The target was a bacterial Fido domain-containing protein.

Target sequence: MKYMTAEQVLFIHARIIDESGGAHGVREVGLLKSAIGRPQATFDKRDLYHDVWHKAAALMESLIGNRPFIDGNKRTSLASAALFLRRNGFRLNSEQQGIESFTLDMALKKISIEDAAAWLKQQAVRSE

Starting minibinder sequence: MDKLLDEFEEFLDNEDFKEFEKAFEKAVKESGGDEEKLKKIMKKLLKLFPPKIRKIIKKAFLN

Predicted starting complex, target first:
Amino acid sequence: MKYMTAEQVLFIHARIIDESGGAHGVREVGLLKSAIGRPQATFDKRDLYHDVWHKAAALMESLIGNRPFIDGNKRTSLASAALFLRRNGFRLNSEQQGIESFTLDMALKKISIEDAAAWLKQQAVRSE
Amino acid sequence: MDKLLDEFEEFLDNEDFKEFEKAFEKAVKESGGDEEKLKKIMKKLLKLFPPKIRKIIKKAFLN
């Protein structure tokens, strides 16, 4: 399993803001590092998030909820999860209909991690 | 966004980016959770890295 690093998410965020607008800047590095570590969280020596889909959902939820950046936390969470999936053999179509409302629903806590994982699995395809 | 993700995939294996990852992790440890100390360390690191990495540092910490 290839996990995202804080530095990779910093790169993603800088480019997301360049492309789509908003203020640059990290609010707090500790919140970023905490969010990045969430997909690898364990309880009783077992992963809390047991597959790539649950790990991607946890990454998104944590980046959205922790808000480590000044702006662009939702957009960065989606791009980070999409890149995480690509590094693990799956492509998420970032132009997919409903992806913006999915991301917003996560931000508003209208869907669970289980529901988010199921949605990501349904929308992704195996990489060539 | 797919084009942007292609760029990310190619860049993440860049050796200068990997050196930045190592330097950043060391800087975070040295800062001990002090954001102002981290910013000072990152400012010193700017000249050690090529323009693409320097832009990341500036945008994240020194904007």
């Amino acid at each position: 399993m290839k996990y995202m690093t804080a530095e990779q998410v910093l790169f993603i965020h800088a480019r997301i803001i360049d492309e789509s607008g908003g203020a640059h800047g990290v609010r707090e590095v500790g919140l970023l590092k905490s969010a990045i570590g969430r997909p690898q969280a364990t309880f009783d020596k077992r992963d809390l998030y047991h597959d790539v889909w649950h790990k991607a959902a946890a990454l998104m939820e944590s980046l959205i909820g922790n808000r480590p950046f000044i702006d662009g936390n939702k957009r960065t969470s989606l791009a980070s999860a999409a890149l995480f999936l690509r590094r693990n053999g799956f492509r998420l179509n970032s132009e997919q209909q409903g992806i913006e409302s999915f991301t917003l629903d996560m931000a508003l806590k209208k869907i669970s991690i289980e529901d988010a994982a199921a949605w990501l699995k349904q929308q992704a395809v195996r990489s060539e | 966004m797919d084009k942007l993700l292609d760029e990310f995939e190619e860049f993440l294996d860049n050796e200068d980016f990997k050196e930045f990852e190592k330097a950043f992790e060391k800087a975070v440890k040295e800062s001990g959770g002090d954001e102002e100390k981290l910013k000072k360390i990152m400012k010193k690191l700017l000249k050690l890295f090529p323009p693409k990495i320097r832009k990341i540092i500036k945008k994240a910490f020194l904007n």

Every structure and every effect on binding described here was computed, not measured.

The first trial made the substitutions p.Leu38Ile/p.Lys59Gln in the binder. Leu38 had rested on target Val29, while Lys59 had touched target Ala14, His24 and Gly25 and formed a salt bridge with Asp18. Predicted affinity fell, and the starting design remained the current lead. Ile38 still met target Val29, and Gln59 hydrogen-bonded to target Asp18 and His24. Losing the charge at position 59 may have hurt, although binder Lys55 took up a bridge to Asp18 and the two substitutions were not separated.

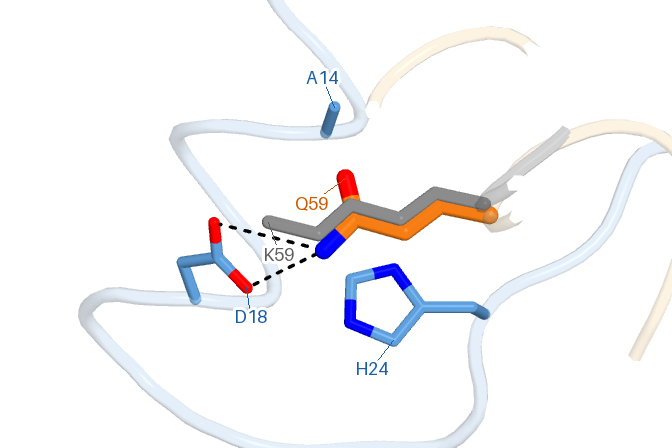
Binder p.Lys59Gln beside target Ala14, Asp18 and His24, with the old side chain gray, the new one orange and target residues blue. Throughout, dashed lines are the polar contacts of just the one model drawn; the text goes by what most predictions agree on, which may be fewer bonds.

Trial 2 combined p.Phe11Tyr/p.Glu35Tyr. Binder Phe11 had packed against the target's own Phe11, and Glu35 had lain beside target Glu28 while hydrogen-bonding to the Val29 backbone. The variant was far inferior by the score. Tyr11 kept the aromatic contact, Tyr35 shifted to target Val26, and binder Ile56 and Lys59 lost their contacts with target Leu10 and Gly25, respectively. Either a hydroxyl in a nonpolar patch or extra bulk at position 35 could have disturbed the fit.

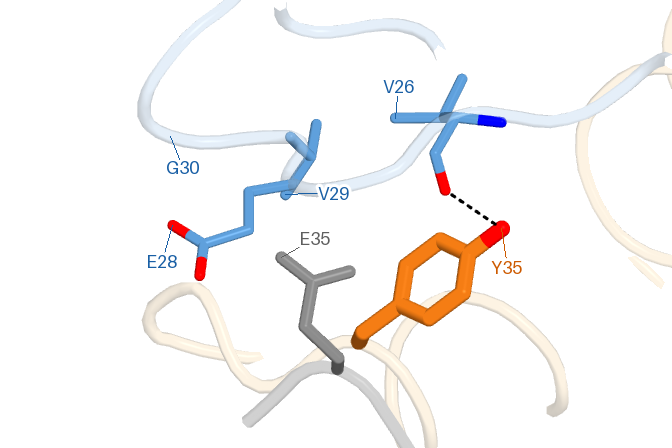
Binder p.Glu35Tyr with target Val26, Glu28, Val29 and Gly30.

In trial 3, p.Phe11Gln/p.Leu38Met replaced the residues lying against target Phe11 and Val29. Predicted affinity fell steeply. The complex could not be modelled reliably, so the new contacts were unknown. Exchanging an aromatic ring for a polar amide was a plausible cost, but Met38 could also have contributed.

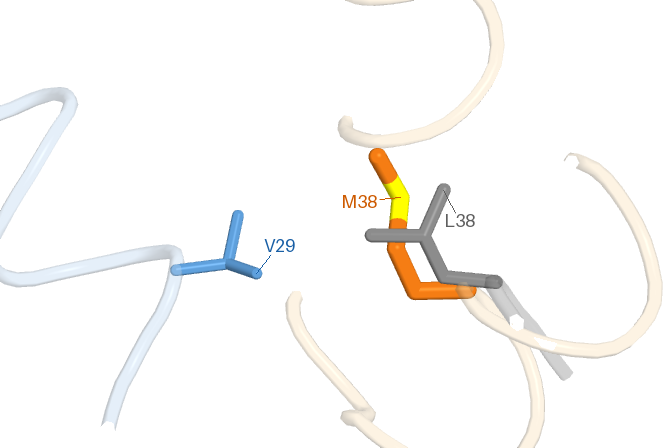
Binder p.Leu38Met with target Val29.

Trial 4 tested p.Glu35Lys alone, reversing a negative charge that had sat close to target Glu28. Predicted affinity was essentially unchanged, and the substitution was not kept. Lys35 formed a salt bridge with target Glu28 and hydrogen-bonded to the backbone of Arg27 instead of Val29. The new ion pair perhaps did little more than repay the cost of displacing water.

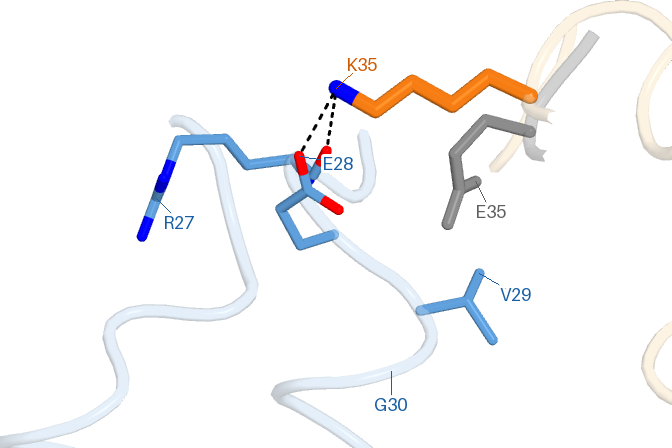
Binder p.Glu35Lys with target Arg27, Glu28, Val29 and Gly30.

Trial 5 introduced p.Glu21Lys/p.Glu25Lys/p.Ala60Ile. Both glutamates had been near target Glu7, with Glu21 also hydrogen-bonding to target Thr5 and Glu25 pairing with target Lys33. Ala60 had shared a backbone hydrogen bond with target Val26. By the score, this design was far inferior to the current lead, and no dependable binding arrangement emerged. Any relief of repulsion at target Glu7 may have been outweighed by a positive charge facing Lys33, or by crowding from binder Ile60.

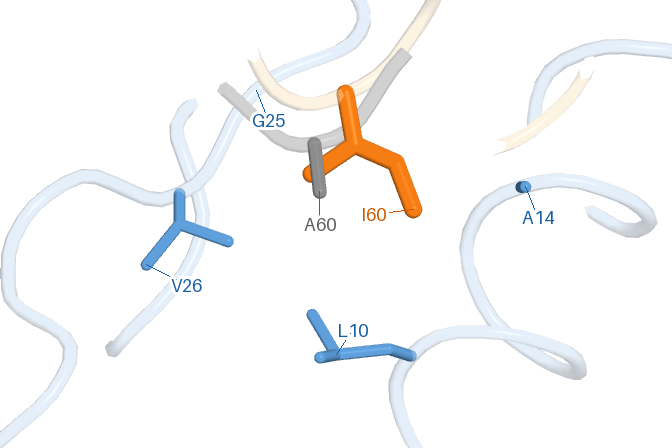
Binder p.Ala60Ile with target Leu10, Ala14, Gly25 and Val26.

Trial 6 made p.Lys59Arg, at the lysine that had bridged to target Asp18 and contacted Ala14, His24 and Gly25. Predicted affinity rose, and the variant became the current lead. Arg59 preserved those interactions and added a hydrogen bond to target His24. The guanidinium group probably helped by offering more hydrogen-bond donors while keeping the positive charge.

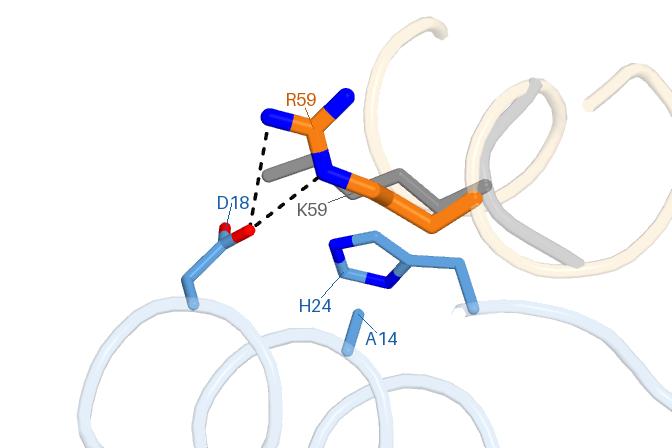
Binder p.Lys59Arg with target Ala14, Asp18 and His24.

Next came p.Glu7Asp/p.Phe24Asn, in trial 7. Binder Glu7 had formed a salt bridge with target Arg15, and Phe24 had covered target Glu7, Leu10 and Val29. A large fall in predicted affinity followed, and the binder's placement became uncertain. Asparagine was unlikely to replace the ring's nonpolar surface, and the shorter aspartate may have struggled to reach the arginine.

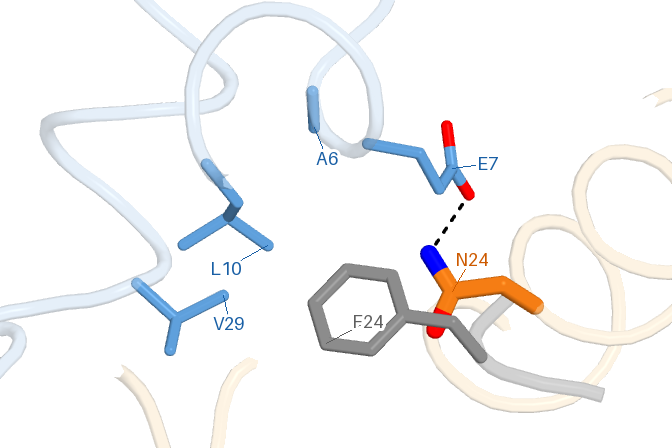
Binder p.Phe24Asn with target Ala6, Glu7, Leu10 and Val29.

Trial 8 paired p.Phe17Ile/p.Ile56Val. Phe17 had leaned on target Glu7 and Gln8, and Ile56 on target Leu10 and Phe11. The pair proved far inferior by the score. Val56 retained both partners, whereas Ile17 left its own for target Phe11, and binder Phe24 lost touch with target Leu10. That pattern suggested the missing ring at position 17 as the larger problem, without isolating it.

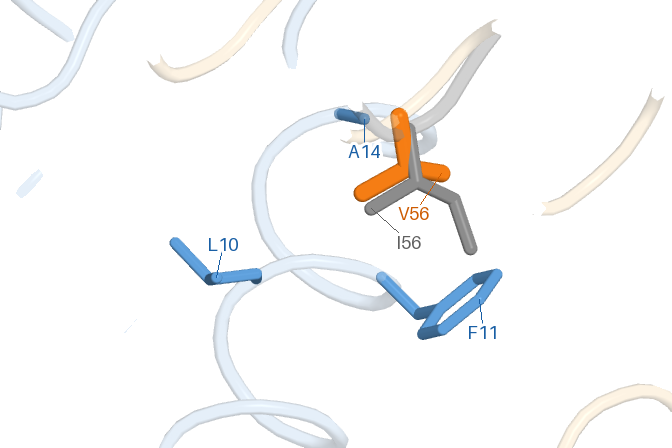
Binder p.Ile56Val with target Leu10, Phe11 and Ala14.

In trial 9 the substitutions were p.Asp2Glu/p.Leu4Asn. Asp2 had bridged to target Arg86 and hydrogen-bonded to Ser94, while Leu4 had lain against target Arg15 and Ile16. The design was about level by the score, so the current lead stood. Glu2 paired with target Arg91, and Asn4 hydrogen-bonded to target Glu19. The new polar contacts apparently made up for what was given away.

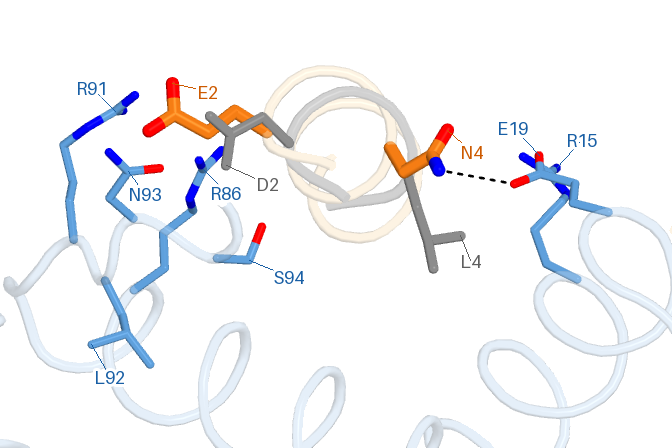
Binder p.Asp2Glu/p.Leu4Asn with target Arg15, Glu19, Arg86, Arg91 and Ser94.

Trial 10 applied p.Phe61Leu to a ring that had spanned target Leu10, Val26 and Val29. Predicted affinity fell sharply. Leu61 reached only target Leu10, and binder Arg59 lost its packing against target Ala14 and its hydrogen bond to His24. Hydrophobic character alone therefore seemed insufficient here, and the patch probably required the breadth of the ring.

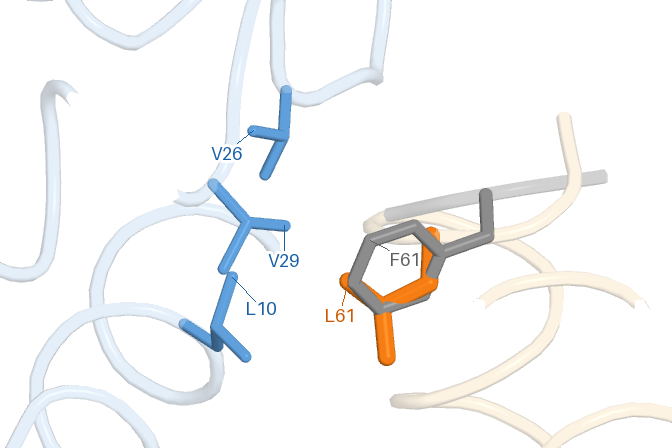
Binder p.Phe61Leu with target Leu10, Val26 and Val29.

Trial 11 brought p.Phe17Met/p.Glu21Ile into the binder's second helix. Phe17 had touched target Glu7 and Gln8, and Glu21 had sat against target Glu7 while hydrogen-bonding to Thr5. The result was far inferior by the score, with no trustworthy model of the complex. Removing the ring at position 17 was again a possible cause, as was isoleucine's inability to make a side-chain hydrogen bond.

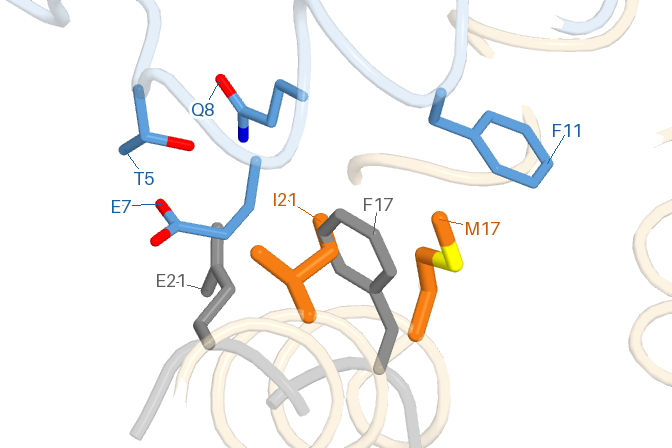
Binder p.Phe17Met/p.Glu21Ile with target Thr5, Glu7, Gln8 and Phe11.

Trial 12 altered both ends of the binder with p.Asp6Tyr/p.Asn63Gly. Asp6 had formed a salt bridge with target Arg86, and Asn63 had hydrogen-bonded to the backbone of target His24. Predicted affinity fell a long way, and the binder could not be positioned with confidence. Loss of either polar contact might have been responsible.

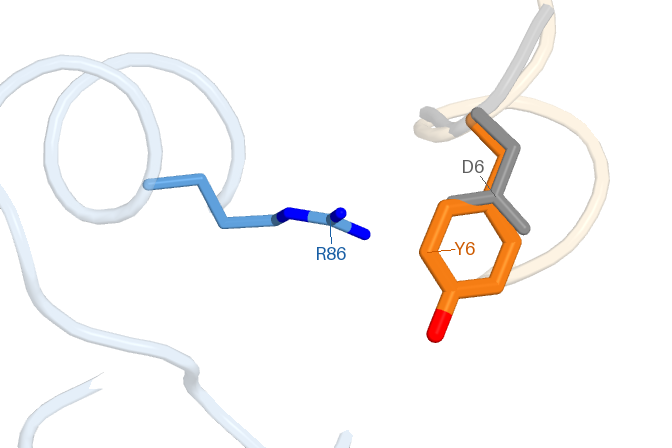
Binder p.Asp6Tyr with target Arg86.

Trial 13 combined p.Leu4Met/p.Ile56Val/p.Ala60Ser. Leu4 had contacted target Arg15 and Ile16, Ile56 had met target Leu10 and Phe11, and Ala60 had bonded through its backbone to target Val26. This variant was superior by the score, and all three substitutions passed into the current lead. Each kept its partners, and Val56 added target Ala14. Binder Phe17, Phe20 and Ile53 gained contact with target Phe11, although binder Phe8 and Arg59 parted from target Leu83 and Ala14, respectively. Closer seating around target Phe11 may explain the gain, which could not be assigned to one substitution. The presence of Val56 here also pointed to Ile17 as the likelier liability in trial 8.

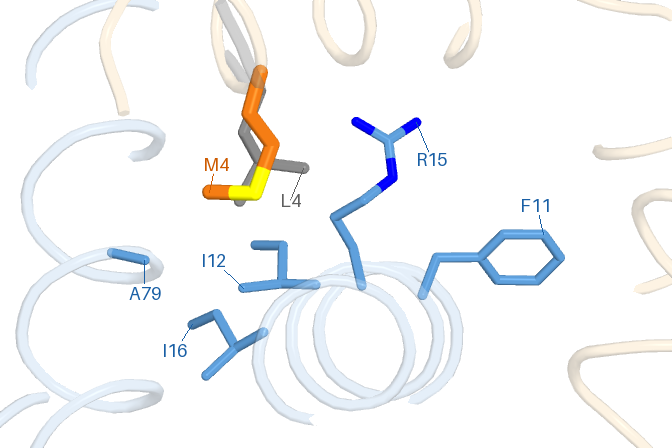
Binder p.Leu4Met with target Phe11, Ile12, Arg15, Ile16 and Ala79.

Trial 14 made the reversion p.Arg59Lys. In the current lead, Arg59 had paired with target Asp18, rested on His24 and shared a backbone hydrogen bond with Gly25. Predicted affinity held about steady, and arginine stayed. Lys59 reproduced these contacts, though binder Lys55 lost a bridge to target Asp18. Arginine's hydrogen bond to target His24 was already absent by this stage, which may explain why its earlier advantage had faded.

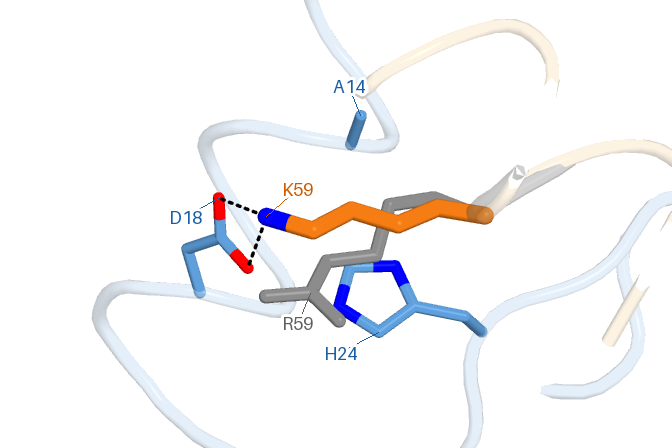
Binder p.Arg59Lys with target Ala14, Asp18 and His24.

Trial 15 tested p.Leu12Trp/p.Arg59Lys. Leu12 had packed against target Gln8 and Arg87, and Arg59 had engaged target Asp18, His24 and Gly25. Predicted affinity rose, and the current lead took on both substitutions. Trp12 kept target Gln8 and exchanged Arg87 for Ile12, while Lys59 maintained the arginine's contacts. Binder Phe8 regained target Leu83, and binder Leu5 left target Ala82. Because the reversion alone had been neutral, the tryptophan was the likely source of the gain, perhaps by laying its broad ring against nonpolar surface.

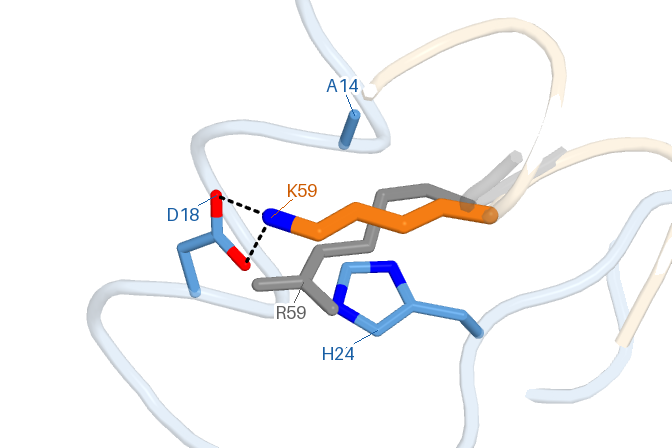
Binder p.Arg59Lys beside target Ala14, Asp18 and His24.

Trial 16 introduced p.Met1Ala/p.Val28Ala/p.Asn63Asp. Met1 had touched target Ala79 and Ser94, Val28 had met target Val29, and Asn63 had hydrogen-bonded to the target His24 backbone. The design was inferior by the score. Neither Ala1 nor Asp63 held a consistent contact, and Ala28 only grazed target Lys33. Several small losses probably added up, since alanine has little reach and aspartate lacks asparagine's amide donor.

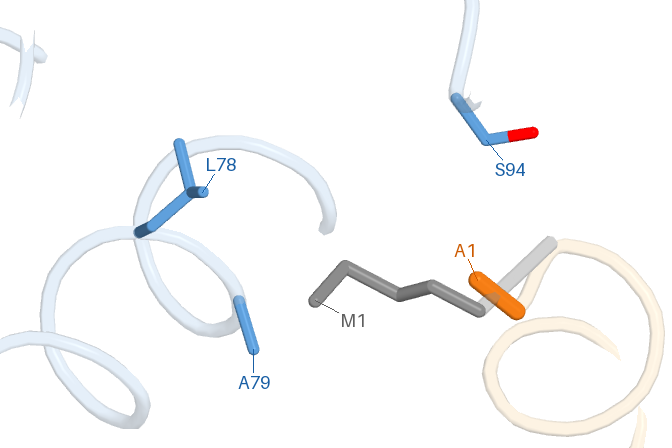
Binder p.Met1Ala with target Leu78, Ala79 and Ser94.

In trial 17, p.Glu7Leu/p.Phe17Tyr replaced the salt-bridge partner of target Arg15 and the ring lying on target Glu7, Gln8 and Phe11. Predicted affinity fell heavily. The modelled complex was too uncertain to show new contacts. Leucine could not have kept the ion pair, and the tyrosine hydroxyl may have fitted poorly, but their shares remained unknown.

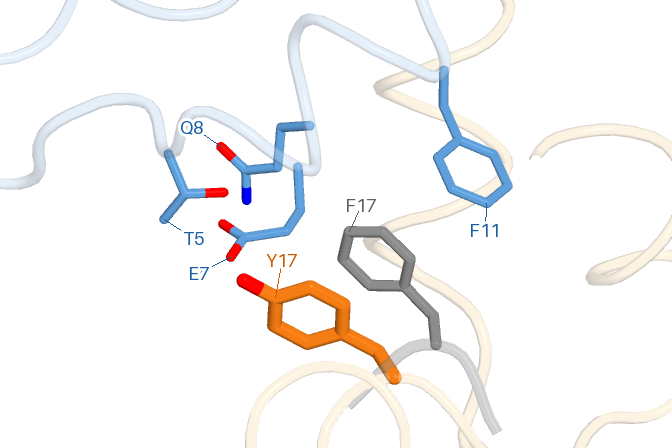
Binder p.Phe17Tyr, with the variant overlaid on the earlier design's pose, beside target Thr5, Glu7, Gln8 and Phe11.

Trial 18 made p.Phe20Tyr/p.Asn63Leu. Phe20 had packed against target Glu7, Leu10 and Phe11, and Asn63 had bonded to the backbone of target His24. By the score, the variant was far inferior to the current lead. Tyr20 kept target Glu7 and Phe11 but lost Leu10, and Leu63 found no stable partner. The hydroxyl may have pushed the ring off nonpolar surface, compounding the loss of the terminal hydrogen bond.

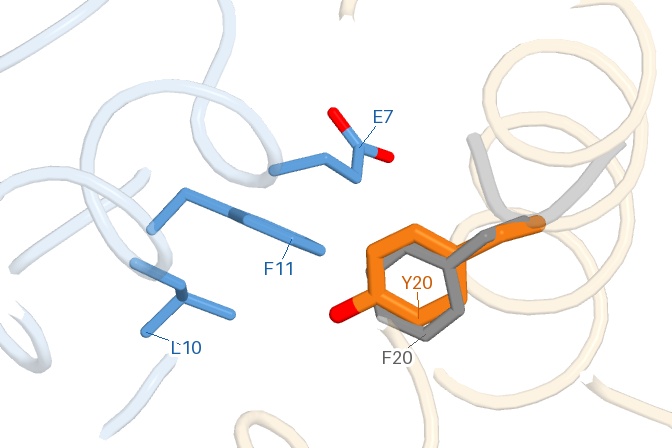
Binder p.Phe20Tyr with target Glu7, Leu10 and Phe11.

Trial 19 tested p.Met4Tyr, where methionine had lain along target Arg15 and Ile16. Predicted affinity fell by a wide margin. Tyr4 touched target Arg15 and Glu19 but not Ile16. Binder Asp2 and Asp6 lost their links to target Ser94 and Arg91, respectively, although binder Trp12 gained target Met4 and Leu83. Asn4 had also given up target Ile16 in trial 9 without a net penalty, so the likelier cause was a bulky, rigid ring shifting the binder's first helix.

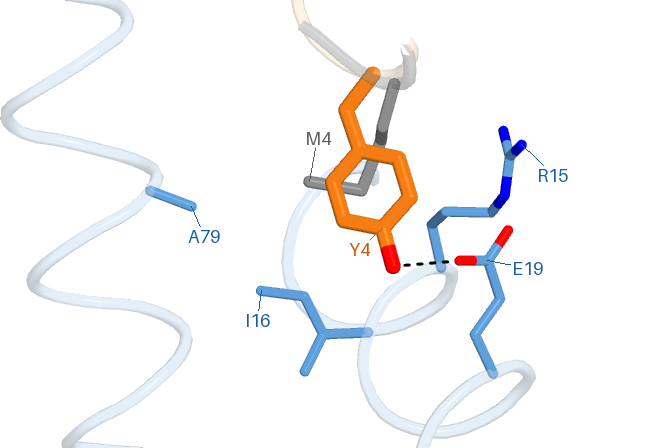
Binder p.Met4Tyr with target Arg15, Ile16, Glu19 and Ala79.

The best design overall came from trial 15 and was far superior to the start by the score, with a confidently predicted interface. It carried p.Leu4Met/p.Leu12Trp/p.Ile56Val/p.Ala60Ser, position 59 having returned to lysine.

Final sequence: MDKMLDEFEEFWDNEDFKEFEKAFEKAVKESGGDEEKLKKIMKKLLKLFPPKIRKVIKKSFLN

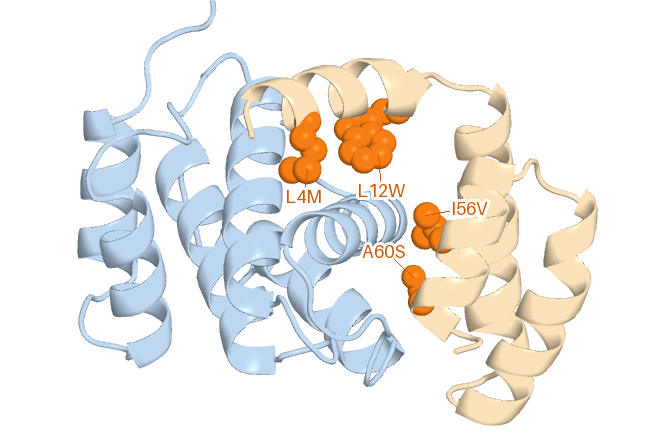
The whole final complex, with the target pale blue, the binder pale orange and side chains that differ from the start as orange spheres.

The predictions favored a binder that covered two adjoining nonpolar areas with aromatic side chains. Binder Phe8, Phe11, Trp12, Phe17 and Phe20 gathered around target Gln8, Phe11 and Ile12, while binder Phe24 and Phe61 covered the patch formed by target Leu10, Val26 and Val29. The evidence was clearest for phenylalanine at position 61 and tryptophan at position 12. A flexible methionine at 4, valine at 56 and a small serine at 60 were favored as a group.

Around that core, the predictions favored keeping complementary polar groups: acidic binder residues at 2, 6 and 9 facing target Arg86 and nearby Arg91, glutamate at 7 for target Arg15, lysine or arginine at 59 for target Asp18, and asparagine at 63 for the target His24 backbone. Most of these were supported only by modelled contacts or combined substitutions, and adding a salt bridge to target Glu28 brought no predicted benefit.

The clearest choices to avoid in the binder were leucine at 61 and tyrosine at 4. Every variant that replaced binder Phe11, Phe17, Phe20 or Phe24, even with tyrosine, also lost much predicted affinity, as did those that altered binder Glu21 despite its like-charged neighbor, target Glu7. Each of those variants carried other substitutions, so they argued for caution at these positions without proving any one residue essential.